# Tuning a minibinder against a Vibrio ProQ/FinO domain

The target was a ProQ/FinO domain-containing protein from Vibrio sp. ER1A: MVNMASKNRAKPKARKTVPKEKKAKKMTRAERQQKLIDSGVANWFTDNFPALFTSFVPMQIGTGKEIRAMVQSMDEKPFPVIKVRQFLRLWTDNPAYQQAIINKTYRTCLDGSRGDKITDQDKQAAREVMKRFK

The starting design was a 78-residue minibinder: MSPEELKERVIELILSTDDISELYDKLIEILESAEGSEEIAEIKARVRRNRKDPALLQLLLFQLYEIVREELRRERRR

A model of the two together, with the target as the first chain:
């Protein structure tokens, strides 16, 4: 059993004992995204906050903090709290999210109600980000 | 389909309207046209297993974009 940890190291699993010193710094962005997807976090977000995660809409400022506080306060957490930050980064890095910042006027709160007006500075930052996706 | 055309189709789908009712069908159509790599075949399998989960399909679509972009970067290096 402890034989081929080396060859499947590229795909997870291993026996790497205490390792973690060596970071998975060689993991690509796509590989990190896939591990997060496989953890079931996206389903939890759409089930609990459909107003924000059924389609790409700009989120109200402070939404990440609220969600992290909710998960941290649960007796039985659906996943480690760090996964909230990881998922929201994945979600907001999407060019569709950045395009929504450019196109919409208001942010959306957790419950779906209208949030703050999107600033011109935020829109300009999103336009700079969109240049990466050409 | 060429990698450049694939990238253009994928980003166009990412940026299309919020109407996600056809997302699965459009994503599968792109993936069927792009058959060829292990990474794309794996995404196709995951898309088929998660047909009813629009948030996950949107994330898989973005993952496809990243894979194609990385392949184009590598080819430019050649």
């Amino acid at each position: 059993m402890v034989n081929m940890a080396s060859k499947n190291r590229a795909k997870p699993k291993a026996r790497k004992t205490v390792p973690k010193e060596k970071k998975a710094k060689k993991m690509t962005r796509a590989e990190r995204q896939q591990k997060l997807i496989d953890s079931g976090v996206a389903n939890w977000f759409t089930d609990n906050f459909p107003a924000l995660f059924t389609s790409f809409v700009p989120m109200q400022i402070g939404t990440g903090k609220e969600i992290r506080a909710m998960v941290q306060s649960m007796d039985e957490k659906p996943f480690p709290v760090i996964k909230v930050r990881q998922f929201l980064r994945l979600w907001t890095d999407n060019p569709a999210y950045q395009q929504a910042i450019i196109n919409k006027t208001y942010r959306t709160c957790l419950d779906g109600s209208r949030g703050d007006k999107i600033t011109d500075q935020d829109k300009q930052a999103a336009r700079e980000v969109m240049k990466r996706f050409k | 389909m060429s990698p450049e055309e694939l990238k253009e189709r994928v980003i166009e789908l990412i940026l299309s309207t919020d109407d996600i009712s056809e997302l699965y069908d459009k994503l599968i159509e792109i993936l069927e046209s792009a058959e060829g790599s292990e990474e794309i075949a794996e995404i196709k399998a995951r898309v088929r297993r998660n047909r009813k989960d629009p948030a996950l399909l949107q994330l898989l679509l973005f993952q496809l974009y990243e894979i194609v972009r990385e392949e184009l970067r590598r080819e430019r290096r050649r």

The mostly helical target site included a polar stretch from R29 to D38, a hydrophobic patch of I37, F56, F87, L90 and W91, and a surface around P95 and F133. The binder met it chiefly with helix 4, helped by helices 1 and 3. All structures and binding outcomes here were computed, and none was measured.

Each trial mutated the parent, meaning the best design so far. Mutations always refer to the binder.

## Trial 1: Q58D and F62Y

Q58D with F62Y was predicted to be unfavorable for binding. In helix 4, Q58 had rested on target F56, and F62 on target L90, D93, N94, P95 and F133. The variant docked differently, with D58 forming salt bridges to target R85 and R89, and Y62 meeting target I82. The new negative charge may have favored this basic patch. The parent was kept.

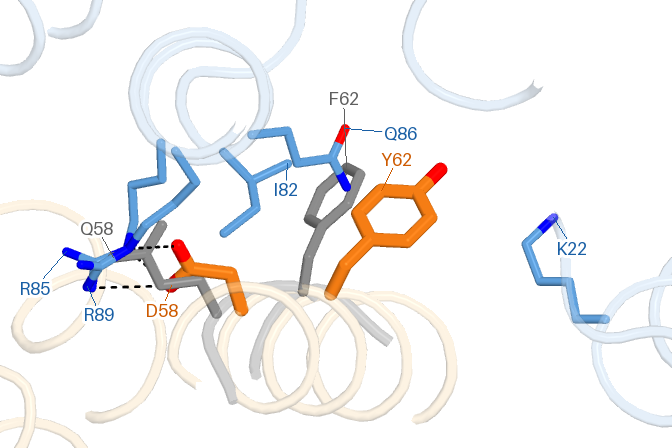
Q58D and F62Y near target I82, R85 and R89, with the old binder overlaid on the new pose (old side chains gray, new orange, target blue). Only one of the repeated predictions is pictured each time, with dashes for its possible hydrogen bonds; the text counts only contacts that most of the models share.

## Trial 2: E42R and Q58H

E42R with Q58H brought a predicted gain in affinity. Helix 3 position 42 went from no steady contact to brushing target Q34. H58 kept target F56 and added W91, plausibly because its ring suited these aromatic neighbors. Either mutation could have helped, and both were carried forward.

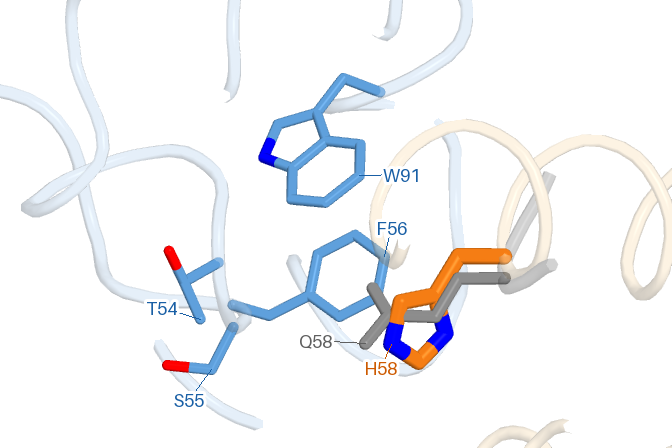
Q58H beside target F56 and W91.

## Trial 3: L59Y and Q63H

L59Y with Q63H greatly impaired predicted binding. In helix 4, L59 had nestled against target I37, F87 and L90, while Q63 hydrogen-bonded to the backbone of target A30. No reliable pose emerged, perhaps because the rigid rings fitted poorly, and both mutations were dropped.

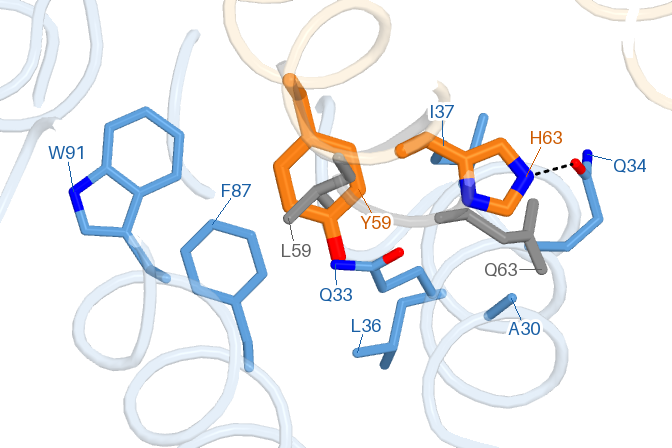
L59Y and Q63H near target A30, I37 and F87.

## Trial 4: I14F and A55S

Judged against the parent, the I14F/A55S variant's modelled hold was far looser. I14 in helix 1 had covered target P95 and A96, and A55 in helix 4 had met target A42 and W91. Extra bulk or a hydroxyl might have disturbed these nonpolar contacts, but the pose was too uncertain to tell. The parent stayed.

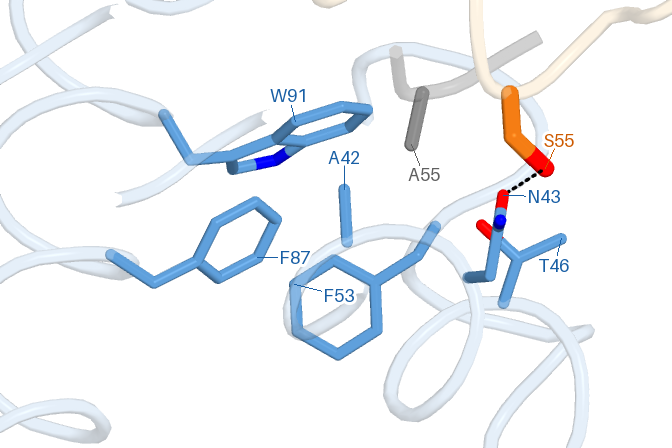
A55S near target A42 and W91.

## Trial 5: A55R and Y65S

The A55R/Y65S variant was predicted to perform far worse than the parent. Arginine put a long, charged chain where alanine had fitted beside target W91. Serine removed a helix 4 ring that had leaned on target F133 and hydrogen-bonded to its backbone. The variant could not be placed reliably and was discarded.

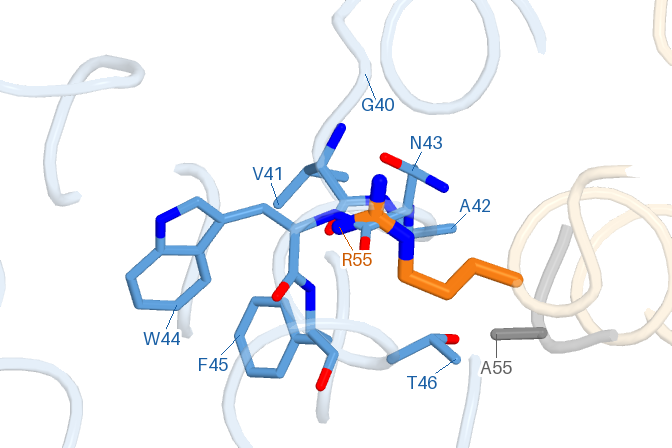
A55R, overlaid on the parent's pose, near target A42 and T46.

## Trial 6: L59F and R69K

With L59F and R69K, computed binding was much weaker than in the parent. R69 in helix 4 had hydrogen-bonded to the backbone of target R132. No dependable pose remained, and the pair was dropped. Both aromatic replacements of L59 had now lost, suggesting that shape mattered there, although neither was tested alone.

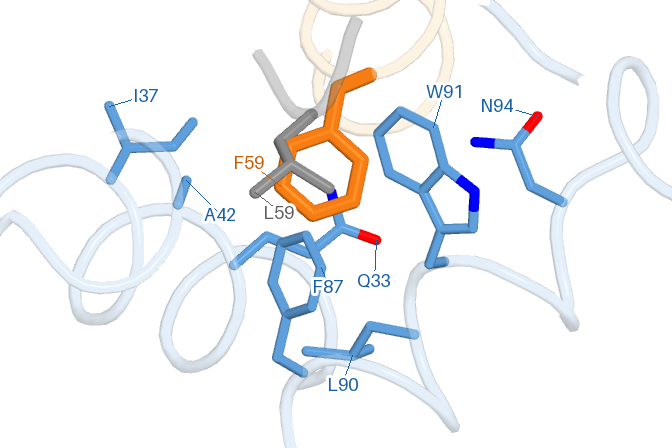
L59F among target I37, F87 and L90.

## Trial 7: D53G, Y65M and E66K

D53G, Y65M and E66K together were strongly unfavorable for predicted binding. Loop residue D53 had hydrogen-bonded to the backbone of target N43, Y65 had engaged target F133, and E66 had grazed target R29. A looser loop, a missing ring or repulsion from that arginine could each explain the unresolved pose. None was retained.

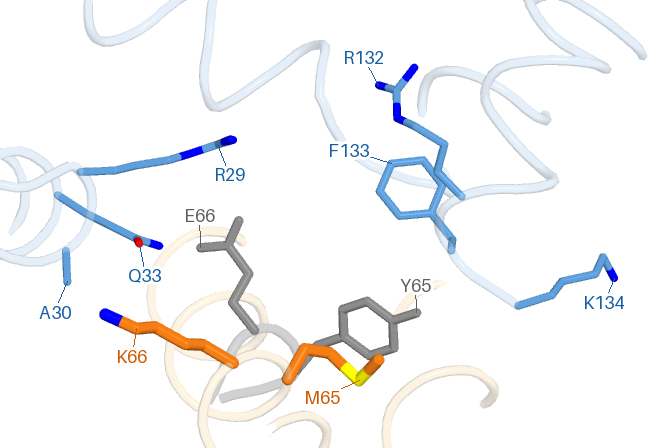
Y65M and E66K near target R29 and F133.

## Trial 8: D18S and L59E

D18S with L59E brought a large predicted loss of affinity and was rejected. Loop residue D18 had made no steady contact, whereas L59 had occupied the hydrophobic patch. No trustworthy pose was found, and the cost of burying a carboxylate seemed the likelier cause.

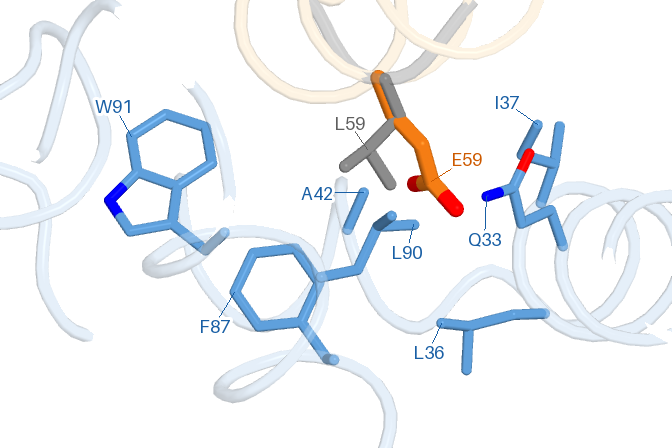
L59E, overlaid on the parent's pose, among target I37, F87 and L90.

## Trial 9: E39M and R46N

E39M with R46N improved modelled binding, and both helix 3 mutations were kept. M39 reached target A30, where glutamate had made no steady contact. N46 gave up arginine's salt bridge to target D38 and only skimmed target Q34, I37 and D38, while binder Q63 gained a hydrogen bond to Q34. That salt bridge therefore appeared dispensable.

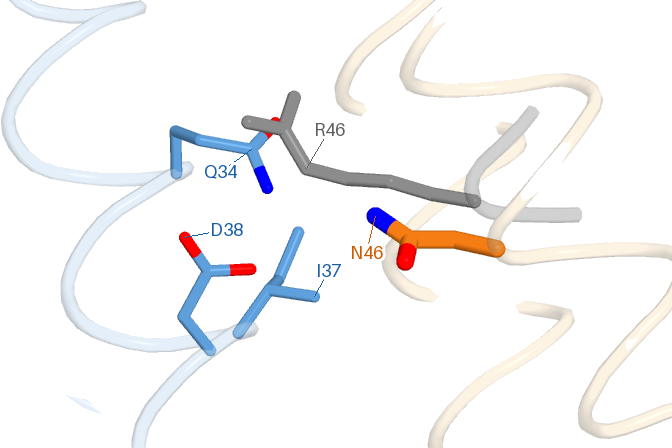
R46N beside target Q34, I37 and D38.

## Trial 10: N46Y and H58A

With N46Y and H58A, the predicted hold was about as firm as the parent's. Y46 lay against target I37 and hydrogen-bonded to D38, while A58 kept target F56 but lost W91. These and other shifts may have cancelled out, and the parent stayed.

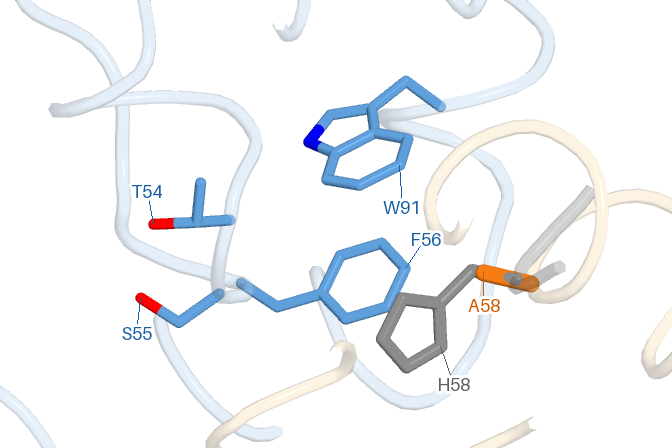
H58A near target F56 and W91.

## Trial 11: L15W and H58W

The L15W/H58W variant performed far worse than the parent in the prediction and was dropped. W15 in helix 1 still met target P95 and M130, and W58 still met target F56 and W91. However, binder I11, I14 and F62 lost target P95, A96 and D93, respectively. The large indoles may have propped the surfaces apart.

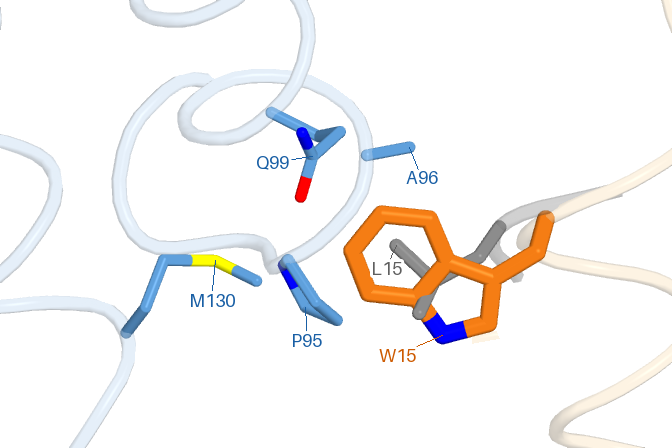
L15W beside target P95 and M130.

## Trial 12: M39P and A55V

With M39P and A55V, binding was expected to be much weaker than in the parent, which was kept. P39 lost target A30, and proline may also have distorted helix 3. V55 added target T46 and F53 to alanine's contacts, but neighboring binder P54 lost target T54, possibly through crowding.

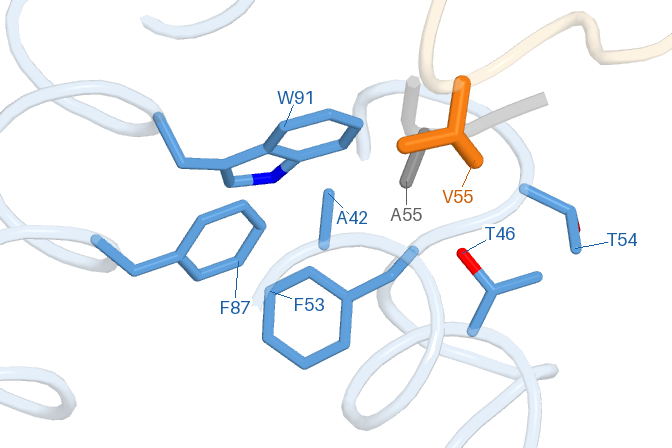
A55V among target A42, T46, F53 and W91.

## Trial 13: I14A and D53N

I14A with D53N was highly unfavorable for computed binding and was rejected. A14 only grazed target P95 and A96, suggesting that alanine was too short to cover them. N53 lost aspartate's hydrogen bond to target T46 and made only faint contact with target N43.

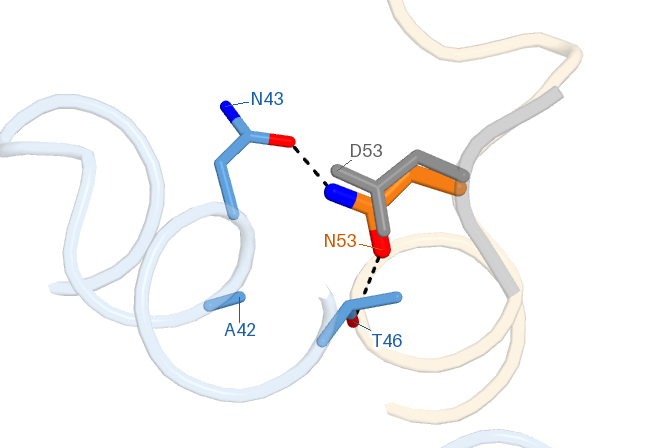
D53N near target N43 and T46.

## Trial 14: F62Y and Q63K

F62Y with Q63K caused a steep predicted drop in affinity, so the parent stayed. Y62 kept target N94, P95 and F133 but exchanged L90 and D93 for R29. K63 still hydrogen-bonded to target Q34 but lost I37. Its length and charge may have suited this spot poorly, though the two effects could not be separated.

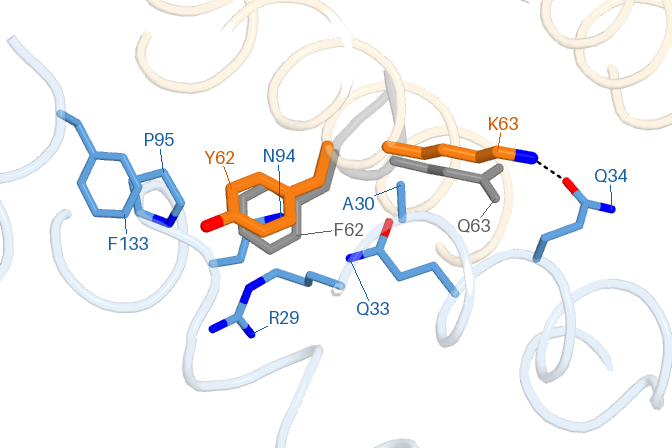
F62Y and Q63K near target R29, Q34, P95 and F133.

## Trial 15: L56K, H58K and Q63N

L56K, H58K and Q63N greatly improved predicted binding, and all three helix 4 mutations were adopted. K56 traded target I37 for N43 and a hydrogen bond to target T46. K58 kept target F56, lost W91 and made a backbone hydrogen bond with target N94. The shorter N63 switched its hydrogen bonding from target Q34 to Q33 and the A30 backbone. Better-placed polar groups probably helped, but no single mutation could be credited.

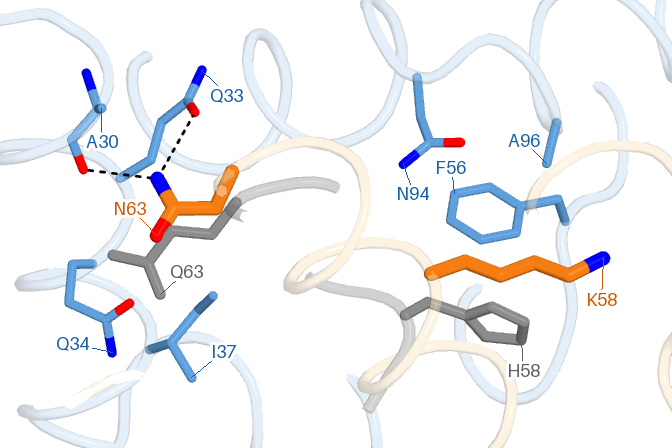
H58K and Q63N near target A30, Q33, F56 and N94.

## Trial 16: N46S and F62Y

Judged against the parent, the N46S/F62Y variant's predicted hold was firmer, and it became the new parent. S46 kept the hydrogen bond to target D38 and added one to Q34, while binder R49 replaced R42 as D38's salt-bridge partner. Y62 preserved phenylalanine's contacts. Having appeared in two losing variants, tyrosine seemed to depend on the mutations around it.

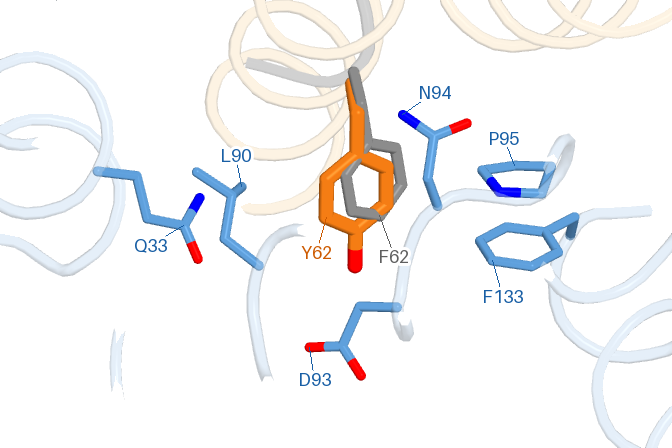
F62Y against target D93, N94, P95 and F133.

## Trial 17: M39W, L60W and Y65F

The M39W/L60W/Y65F variant was predicted to fare far worse than the parent and was discarded. W39 lost methionine's contacts with target A30, E31 and Q34. In helix 4, W60 only brushed target I37, which leucine had rested on, and F65 moved from target F133 to P95. The pose shifted, perhaps to accommodate the bulky tryptophans.

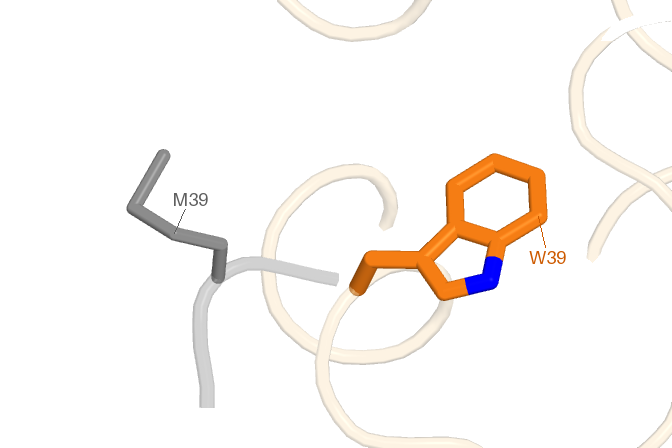
M39W, with the old binder overlaid on the new pose and no target residue close enough to draw.

## Trial 18: L6A and L60N

With L6A and L60N, modelled binding was far weaker than in the parent, which stayed. L6 in helix 1 had no steady target contact, though it may have supported the fold. N60 offered target I37 a polar amide in place of leucine. The binder's placement was too uncertain to separate these explanations.

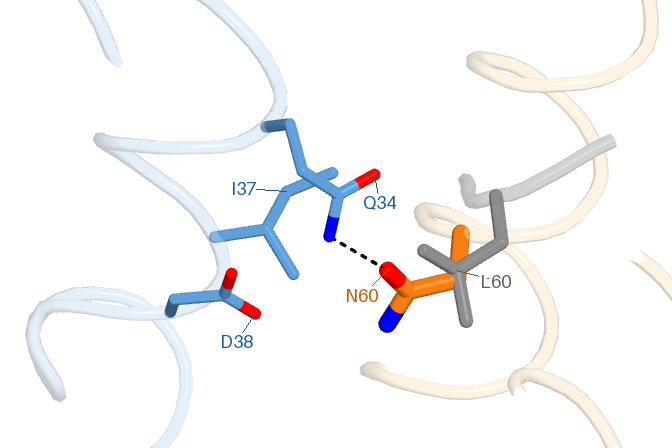
L60N near target I37.

## Trial 19: R49H, L60N and N63D

R49H, L60N and N63D together were very unfavorable for predicted binding and were rejected. No credible pose emerged. Shorter, mostly neutral histidine was unlikely to sustain helix 3's salt bridge to target D38, and L60's nonpolar side chain was again removed. Aspartate also lacked the amide that let N63 donate a hydrogen bond to the target A30 backbone.

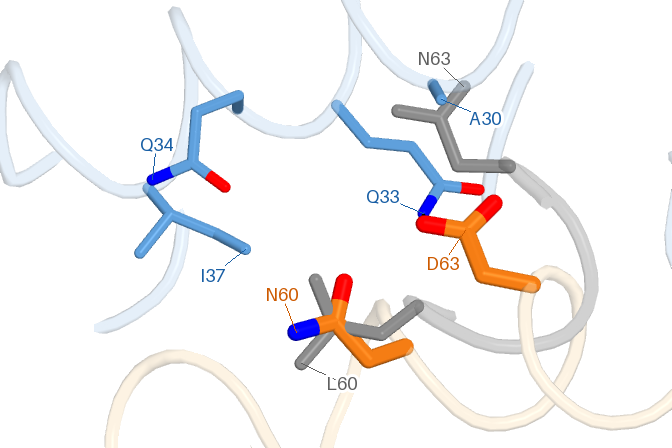
L60N and N63D near target A30, Q33, Q34 and I37.

## The final design

The best design came from trial 16: MSPEELKERVIELILSTDDISELYDKLIEILESAEGSEMIARIKASVRRNRKDPAKLKLLLYNLYEIVREELRRERRR

It carried E39M, E42R, R46S, L56K, Q58K, F62Y and Q63N. Its interface was modelled with confidence, and its predicted binding was far better than that of the starting design.

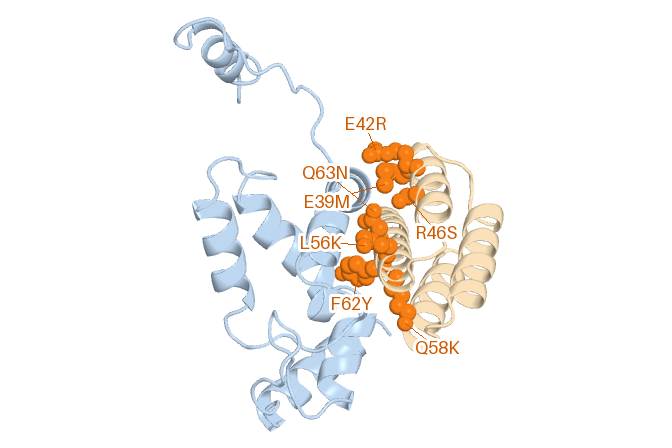
The final complex, with the target pale blue, the binder pale orange and side chains that differ from the start as orange spheres.

## What the target wants

Because mutations were always combined, preferences at single positions remain inferences. The predictions favored a close-fitting nonpolar center: binder L59 in the target's hydrophobic patch, a small A55 against target W91, and L60 against target I37. They also favored aliphatic I14 and L15 over target P95, an aromatic ring at binder position 62, and Y65 beside target F133.

Around that center, the favored design used flexible or polar side chains. Binder M39 lay on target A30, K56 reached target T46, and K58 rested on target F56. Binder N63 hydrogen-bonded to target A30, Q33 and Q34, while S46 and R49 engaged target D38.

The predictions argued against rings or charge at binder position 59, larger residues at 55, a polar residue at 60, and proline at 39. Tryptophan at 15, 39, 58 or 60 appeared only in variants predicted to bind far worse.